Designing a Minibinder for a ToxN/AbiQ Family Toxin

The binder covers a surface of loops, strands and helices on a ToxN/AbiQ family toxin from a type III toxin-antitoxin system of Lactobacillus mulieris. Much of this surface is hydrophobic, with polar groups among the nonpolar side chains. All structures and binding outcomes here are computed, not measured.

Target sequence: MSLKFYKIDSDYLCQLSKIDKNIKINHGNNQRPYVGIIVQENSQKYFIPMGSPKPKHKYMKNNLTFFKIQHNNKFLGVLNINNMLPVKKGLYQEIIFDDENEKYRYLLYNQWRIIETVK

Starting binder sequence: MSEEDKELQKALLAIKLARMALKKLQKENPGLPIFQGPKLAIRIVKAVNDANPPPEEYDKMVEELAKKIIAEYKASQ

Computed backbone of the complex, before any changes:
């Protein structure tokens, strides 16, 4: 199945972060994109936070809980697998790439293409 | 506790144990190229979720999952 990107309800993230320190929260109006993963056909959805490129990532290597989204000489962001979380129905919304501005749409599509090869 | 809350707690447990198993695998097998993006993490979460172990079996399950995954990786070489 083709993967999709999602936004997760900010209040839920805040509540869950109080009981799991690995849960990232949204800051202001910025909503972190997540890769949505279905464990079974009609069961619990799990979500892996995506992060934008940052200088500290240059010195980090891929491992079992951290994946760099890169192709050729372009570094597009990261999957923070260690920060995976479950989300109940109604608290996540699919990101429709065509609804985003052109620059962000290109980034999302290129990230999607790379992540599809390694899922 | 509602049915949704029970499923959430079960999922949170599965992720916690998956993190432990992944960290154990990485610590005990440095340099092994078993990284395949999120695929291994997803597999471990599913296995833990399906087993739904009681708390006294957490360490045992992490040990057994890590051993099984490494054995399968080595057998596939």
């Amino acid at each position: 199945m083709s993967l999709k990107f999602y936004k997760i309800d900010s209040d839920y993230l805040c509540q869950l972060s109080k009981i799991d320190k690995n849960i990232k929260i949204n800051h202001g109006n910025n909503q972190r994109p997540y890769v949505g993963i279905i464990v079974q056909e009609n069961s619990q959805k799990y979500f892996i936070p995506m992060g934008s490129p940052k200088p500290k990532h240059k010195y980090m290597k891929n491992n079992l809980t951290f994946f760099k989204i890169q192709h050729n000489n372009k570094f597009l962001g990261v999957l923070n697998i260690n920060n995976m979380l479950p989300v109940k129905k109604g608290l996540y919304q699919e990101i429709i790439f065509d609804d985003e501005n052109e620059k962000y749409r290109y980034l999302l599509y290129n990230q999607w293409r790379i992540i599809e090869t390694v899922k | 506790m509602s049915e949704e809350d029970k499923e959430l707690q079960k999922a949170l447990l599965a992720i916690k144990l998956a993190r432990m198993a992944l960290k154990k695998l990485q610590k005990e097998n440095p340099g092994l190229p078993i990284f395949q993006g999120p695929k291994l993490a997803i597999r471990i979460v599913k296995a833990v979720n399906d087993a739904n172990p009681p708390p006294e079996e957490y360490d045992k399950m992490v040990e057994e999952l890590a051993k099984k995954i490494i054995a399968e990786y080595k057998a596939s070489q």

The 77-residue binder meets the target through its first two helices. Every mutation is in the binder, and each design is built on and compared with the incumbent, the best design so far.

Design 1. Phe35Tyr/Ala41Lys changes a phenylalanine with no stable target contact and an alanine that grazes target Ile81 and Met84. Once the pair is introduced, the predicted interaction weakens. Tyr35 only brushes target Val118, while Lys41 hydrogen-bonds to the backbone of target Ile81 and Asn82. Those bonds may not repay the cost of partly burying a charge.

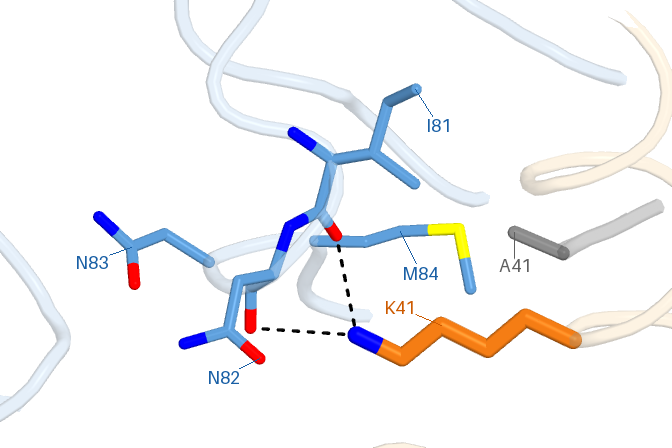
Ala41Lys beside target Ile81, Asn82, Asn83 and Met84, with the old side chain gray, the new one orange and target residues blue. Here and below, any dashes link polar atoms that lie close in one sampled model; the text counts only contacts that most of the models share.

Design 2. Gly37Asn/Leu40Tyr replaces residues that lightly touch target Ile81 and Leu64, respectively. If the binder takes on both, its engagement will likely be impaired. Asn37 hydrogen-bonds to the backbone of target Val118, but Tyr40 finds no partner and binder Leu22 loses target Thr65. The larger side chains may disturb the neighboring fit.

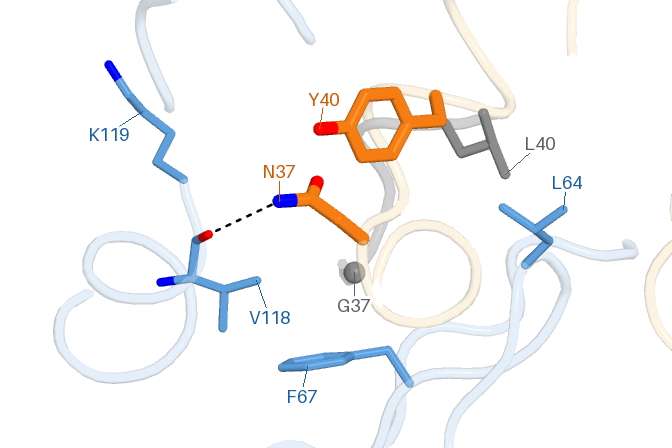
Gly37Asn/Leu40Tyr with target Leu64, Phe67, Val118 and Lys119.

Design 3. Ala11Glu/Val45Ile alters two residues resting against target Tyr46, with Ala11 also meeting target Pro86. Relative to the incumbent, the pair makes the modelled interaction neither stronger nor weaker, so it is not kept. Both positions retain their partners, and Glu11 adds a hydrogen bond to the tyrosine, perhaps offsetting the cost of shedding water.

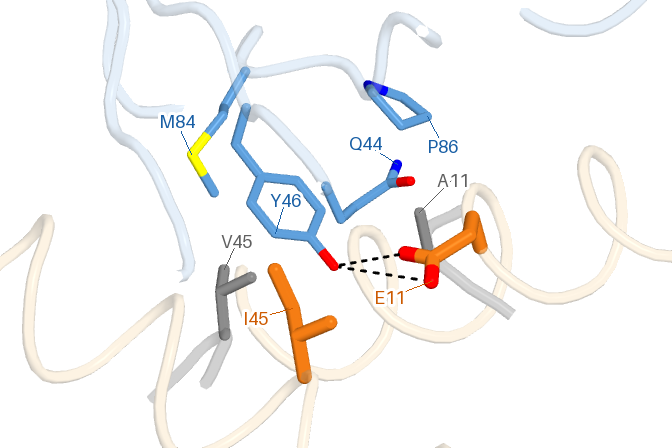
Ala11Glu/Val45Ile with target Gln44, Tyr46, Met84 and Pro86.

Design 4. In Leu8Met/Lys46Gln, the original residues lie against target Pro86 and Val39, respectively. For this variant, predicted affinity falls. Met8 reaches target Tyr12 and Lys88 as well as Pro86, while Gln46 only skims Val39. The flexibility of methionine or the loss of lysine's packing could outweigh the added reach.

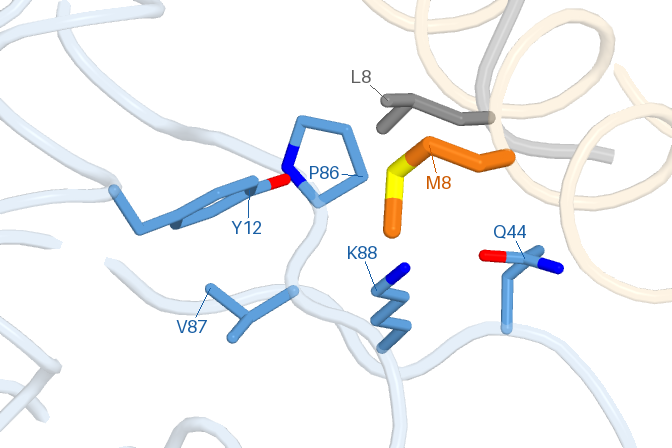
Leu8Met with target Tyr12, Gln44, Pro86, Val87 and Lys88.

Design 5. Lys23Glu/Phe35Met changes a lysine that brushes target Asn82 and the unengaged phenylalanine. With these mutations, the computed interaction weakens. Met35 settles against target Val118, Glu23 grazes target Thr65, and binder Arg19 loses target Asn22. The charge reversal may unsettle the nearby arginine, though neither mutation is tested alone.

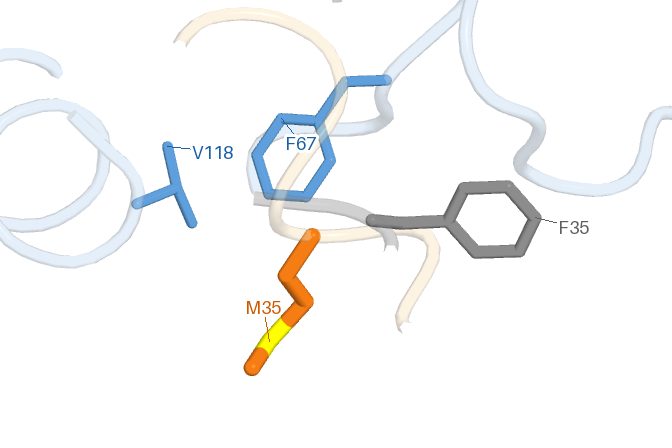
Phe35Met with target Phe67 and Val118.

Design 6. Val45Thr/Asn49Met replaces a valine seated against target Tyr46 and an asparagine that just reaches it. Engagement will likely be impaired. The binder moves, Thr45 only grazes the ring, Met49 has no partner, and binder Ile15 loses target Leu85 and Pro86. Exchanging a methyl for a hydroxyl plausibly loosens a hydrophobic contact.

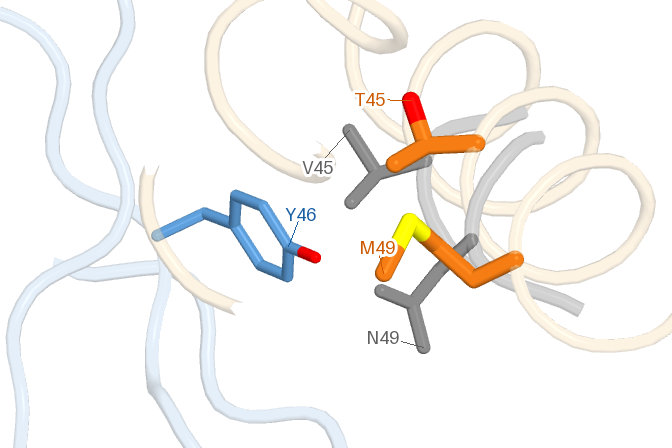
Val45Thr/Asn49Met with target Tyr46.

Design 7. Pro38Ala/Glu72Lys changes a proline nestled against target Leu79 and Ile81, and a third-helix glutamate with no lasting contact. The pair leaves predicted binding about level and is set aside. Ala38 lightly touches target Ile37 and Ile81, and Lys72 stays unengaged. Gains elsewhere, including a backbone hydrogen bond between binder Leu32 and target Leu64, may balance the lost packing.

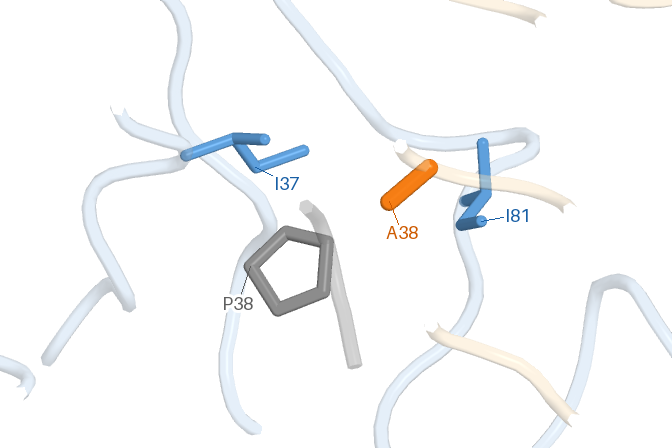
Pro38Ala with target Ile37 and Ile81.

Design 8. In Leu22Met/Lys39Arg, the leucine rests on target Leu64 and Thr65, and the lysine on target Lys119. Predicted affinity stays level, and the incumbent remains. Both replacements keep the same partners, as suits mutations that conserve hydrophobicity and charge.

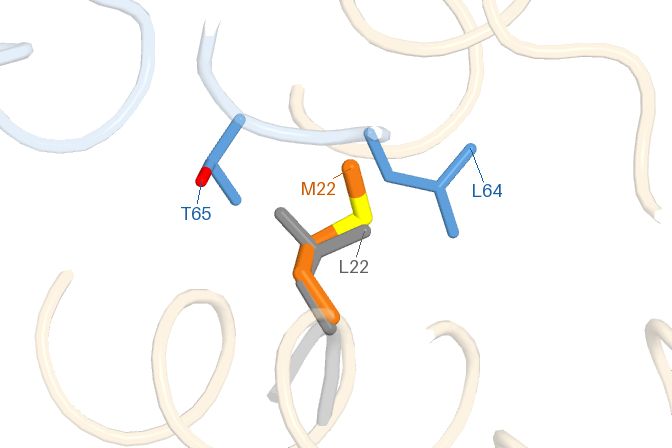
Leu22Met with target Leu64 and Thr65.

Design 9. Gln26Glu/Leu40Lys changes a glutamine that lies against target Asn63 and Leu64, hydrogen-bonding to the latter's backbone, and a leucine that grazes Leu64. Once both are introduced, the predicted interaction strengthens greatly, and this design becomes the incumbent. Glu26 hydrogen-bonds to Asn63, while Lys40 only brushes target Lys119. Binder Lys39 now engages target Ile37 and Glu116, and Phe35 meets target Phe67 and Val118, although Arg19 loses its salt bridge to target Asp20. Better seating of the second helix may explain the gain, which cannot be assigned to either mutation alone.

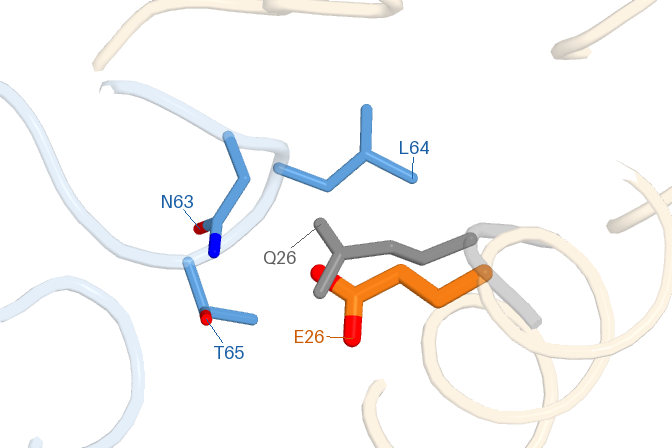
Gln26Glu with target Asn63, Leu64 and Thr65.

Design 10. Phe35Asp/Pro38Glu replaces the ring now lying against target Phe67 and Val118, and the proline against target Leu79. Engagement will likely be severely impaired. The binder is displaced, and Asp35 merely skims target Leu64. Glu38 forms a salt bridge with target Lys119 but sits against target Ile37 and Ile48. Carboxylates probably cost too much to bury in this hydrophobic patch.

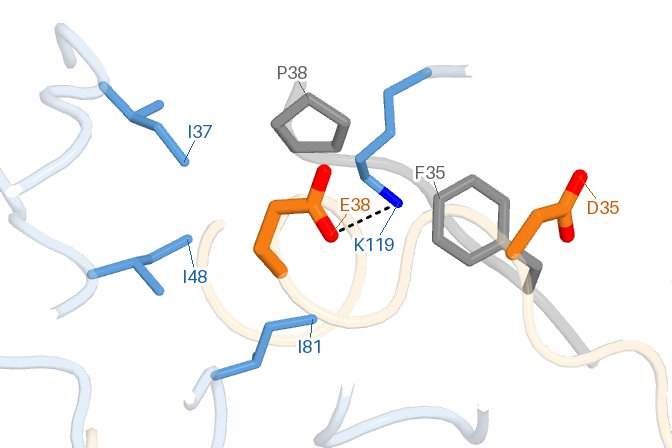
Phe35Asp/Pro38Glu with target Ile37, Ile48, Ile81 and Lys119.

Design 11. Ile15Met/Glu26Arg alters an isoleucine touching target Tyr46, Met84, Leu85 and Pro86, and the glutamate bonded to target Asn63. Relative to the incumbent, the pair makes the modelled interaction weaker. Met15 keeps those partners, but Arg26 only grazes the asparagine. The lost hydrogen bond is a plausible cause, though methionine may also fit less snugly.

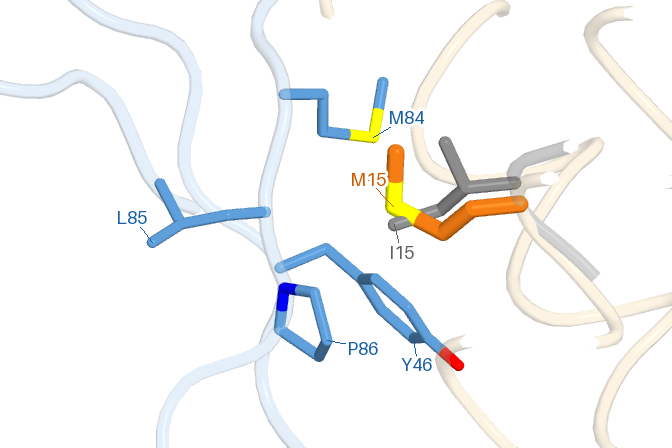
Ile15Met with target Tyr46, Met84, Leu85 and Pro86.

Design 12. In Leu25Arg/Lys39Arg, the leucine covers target Leu64, while the lysine meets target Ile37 and forms a salt bridge and backbone hydrogen bond with target Glu116. Predicted affinity falls sharply. The binder repositions, leaving Arg25 unengaged and Arg39 faintly touching target Asn22 and Asn82. Since Lys39Arg is tolerated in design 8, losing the hydrophobic Leu25 is the likelier cause, although Lys39 has different partners there.

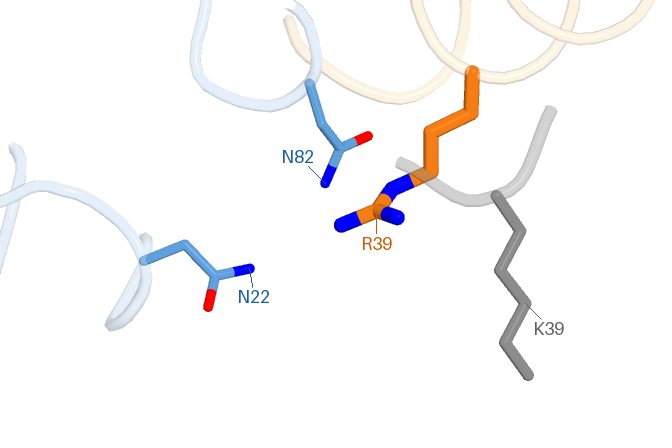
Lys39Arg with target Asn22 and Asn82.

Design 13. Leu8Lys/Leu12Lys replaces two leucines that both contact target Leu16 and Pro86. With this pair, the computed interaction weakens greatly. The binder slides, with Lys8 against target Gln15 and Lys12 against target Ile19. Charged side chains probably cannot replace the hydrophobic face that holds the first helix in place.

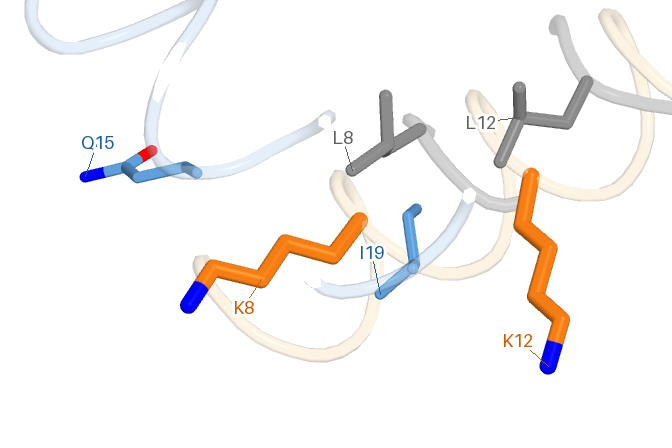
Leu8Lys/Leu12Lys with target Gln15 and Ile19.

Design 14. Asp5Glu/Leu8Val changes an aspartate salt-bridged to target Lys88 and the leucine against target Leu16 and Pro86. Engagement will likely be preserved, and the incumbent stays. Glu5 loses the bridge, and Val8 only brushes target Tyr12, Leu16 and Pro86. The bridge apparently adds little, and a smaller hydrophobic residue seems tolerable here.

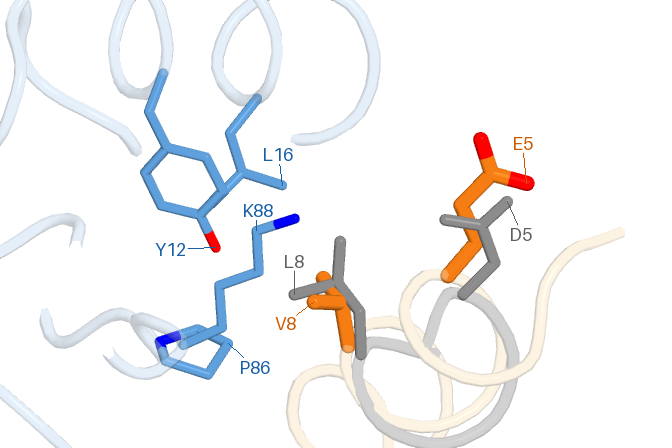
Asp5Glu/Leu8Val with target Tyr12, Leu16, Pro86 and Lys88.

Design 15. Glu7Phe/Ala11Ile replaces a glutamate that skims target Gln44 and an alanine tucked against target Gln44, Tyr46 and Pro86. The pair makes the predicted interaction weaker. Phe7 finds no partner. Ile11 keeps Tyr46 and Pro86, but binder Ile15 loses both, suggesting that the branched side chain props the helix away.

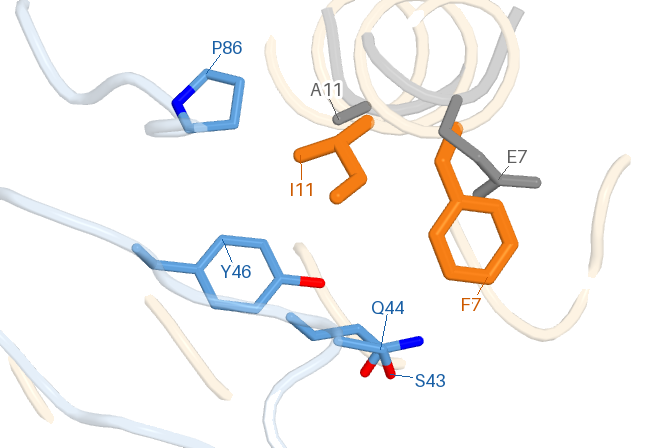
Glu7Phe/Ala11Ile with target Ser43, Gln44, Tyr46 and Pro86.

Design 16. Glu4Gln/Ala11Ser changes a glutamate lying against target Lys88 and the same alanine. For this variant, predicted affinity falls. Gln4 only grazes the lysine, and Ser11 hydrogen-bonds to target Gln44 but gives up target Tyr46. Lost charge attraction or lost ring contact could be responsible. Polarity alone seems an insufficient explanation, since Glu11 keeps the ring and is tolerated in design 3.

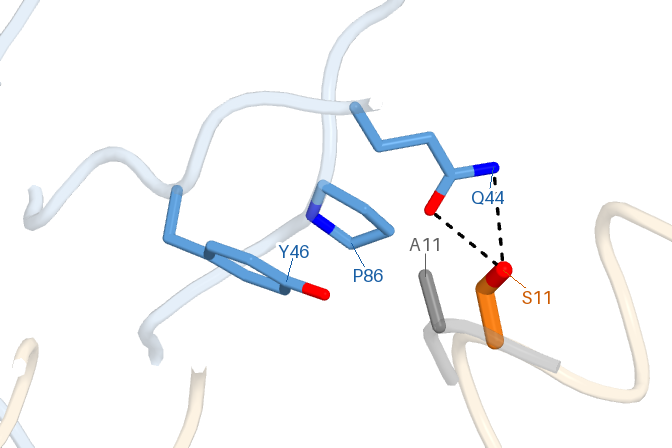
Ala11Ser with target Gln44, Tyr46 and Pro86.

Design 17. Pro38Ala/Ala47Glu changes the proline against target Leu79 and an alanine with no stable contact. Once both are introduced, the predicted interaction strengthens greatly, giving a new incumbent. The binder reseats with Ala38 against target Met84, and binder Leu12 and Ala14 gain target Ile19 and Pro86, respectively. Glu47 remains unengaged. Removing the proline may let the second helix settle closer, but Pro38Ala brings no gain in design 7, so the benefit may depend on Glu47 or the mutations already kept.

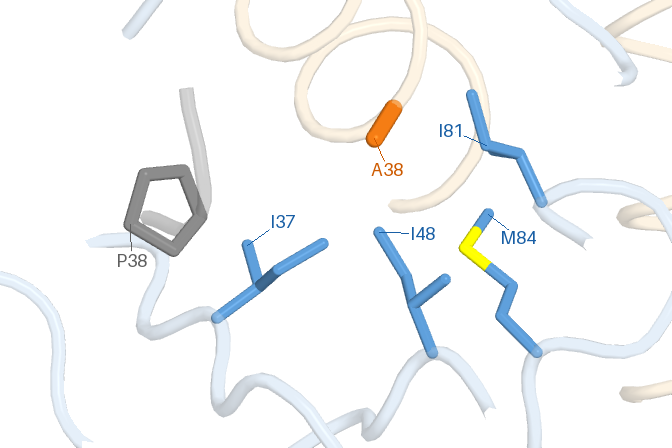
Pro38Ala with target Ile37, Ile48, Ile81 and Met84.

Design 17 is the best overall, carrying Gln26Glu/Pro38Ala/Leu40Lys/Ala47Glu. Its interface is modelled with confidence, and it is predicted to bind far better than the start.

Final binder sequence: MSEEDKELQKALLAIKLARMALKKLEKENPGLPIFQGAKKAIRIVKEVNDANPPPEEYDKMVEELAKKIIAEYKASQ

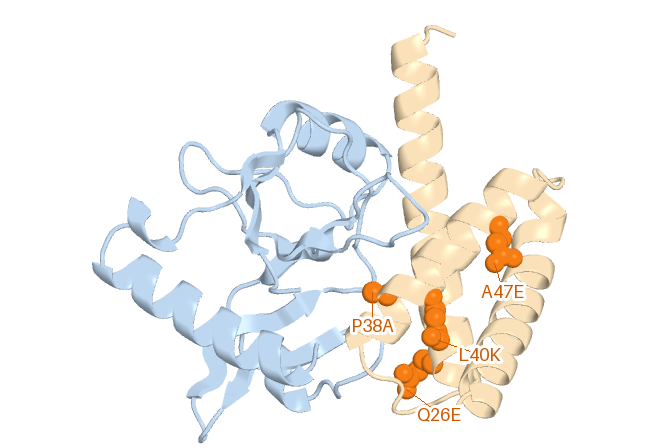
The final complex, with the target pale blue, the binder pale orange and side chains that differ from the start as orange spheres.

The predictions favor two hydrophobic helical faces with a few polar anchors. On the binder's first helix, Leu8, Leu12 and Ile15 cover target Leu16 and its neighbors, Ala14 and Ala18 fit against target Pro86 and Met84, and Leu22 meets target Leu64, Ile81 and Met84. Arg19 supplies a salt bridge to target Asp20 and hydrogen bonds to target Asn82 and Asn83, while Glu26 engages the target's Asn63–Leu64 loop.

On the second helix, the predictions favor a large aromatic residue at position 35, among target Leu3, Val35, Ile37, Ile115 and Val118, with Ile34 and Ile42 extending the nonpolar face. A small residue suits position 38 in the final arrangement, and the long chain of Lys39 lies along target Ile37 and Val39. Lys40 and Glu47 accompany the gains without a clear interface role.

The predictions disfavor lysines at binder positions 8 and 12, acids at 35 and 38, arginine at 25 or 26, and branched bulk at 11, though all are tested only in pairs. An added hydrogen bond or salt bridge does not by itself raise predicted affinity, especially when hydrophobic packing is lost with it.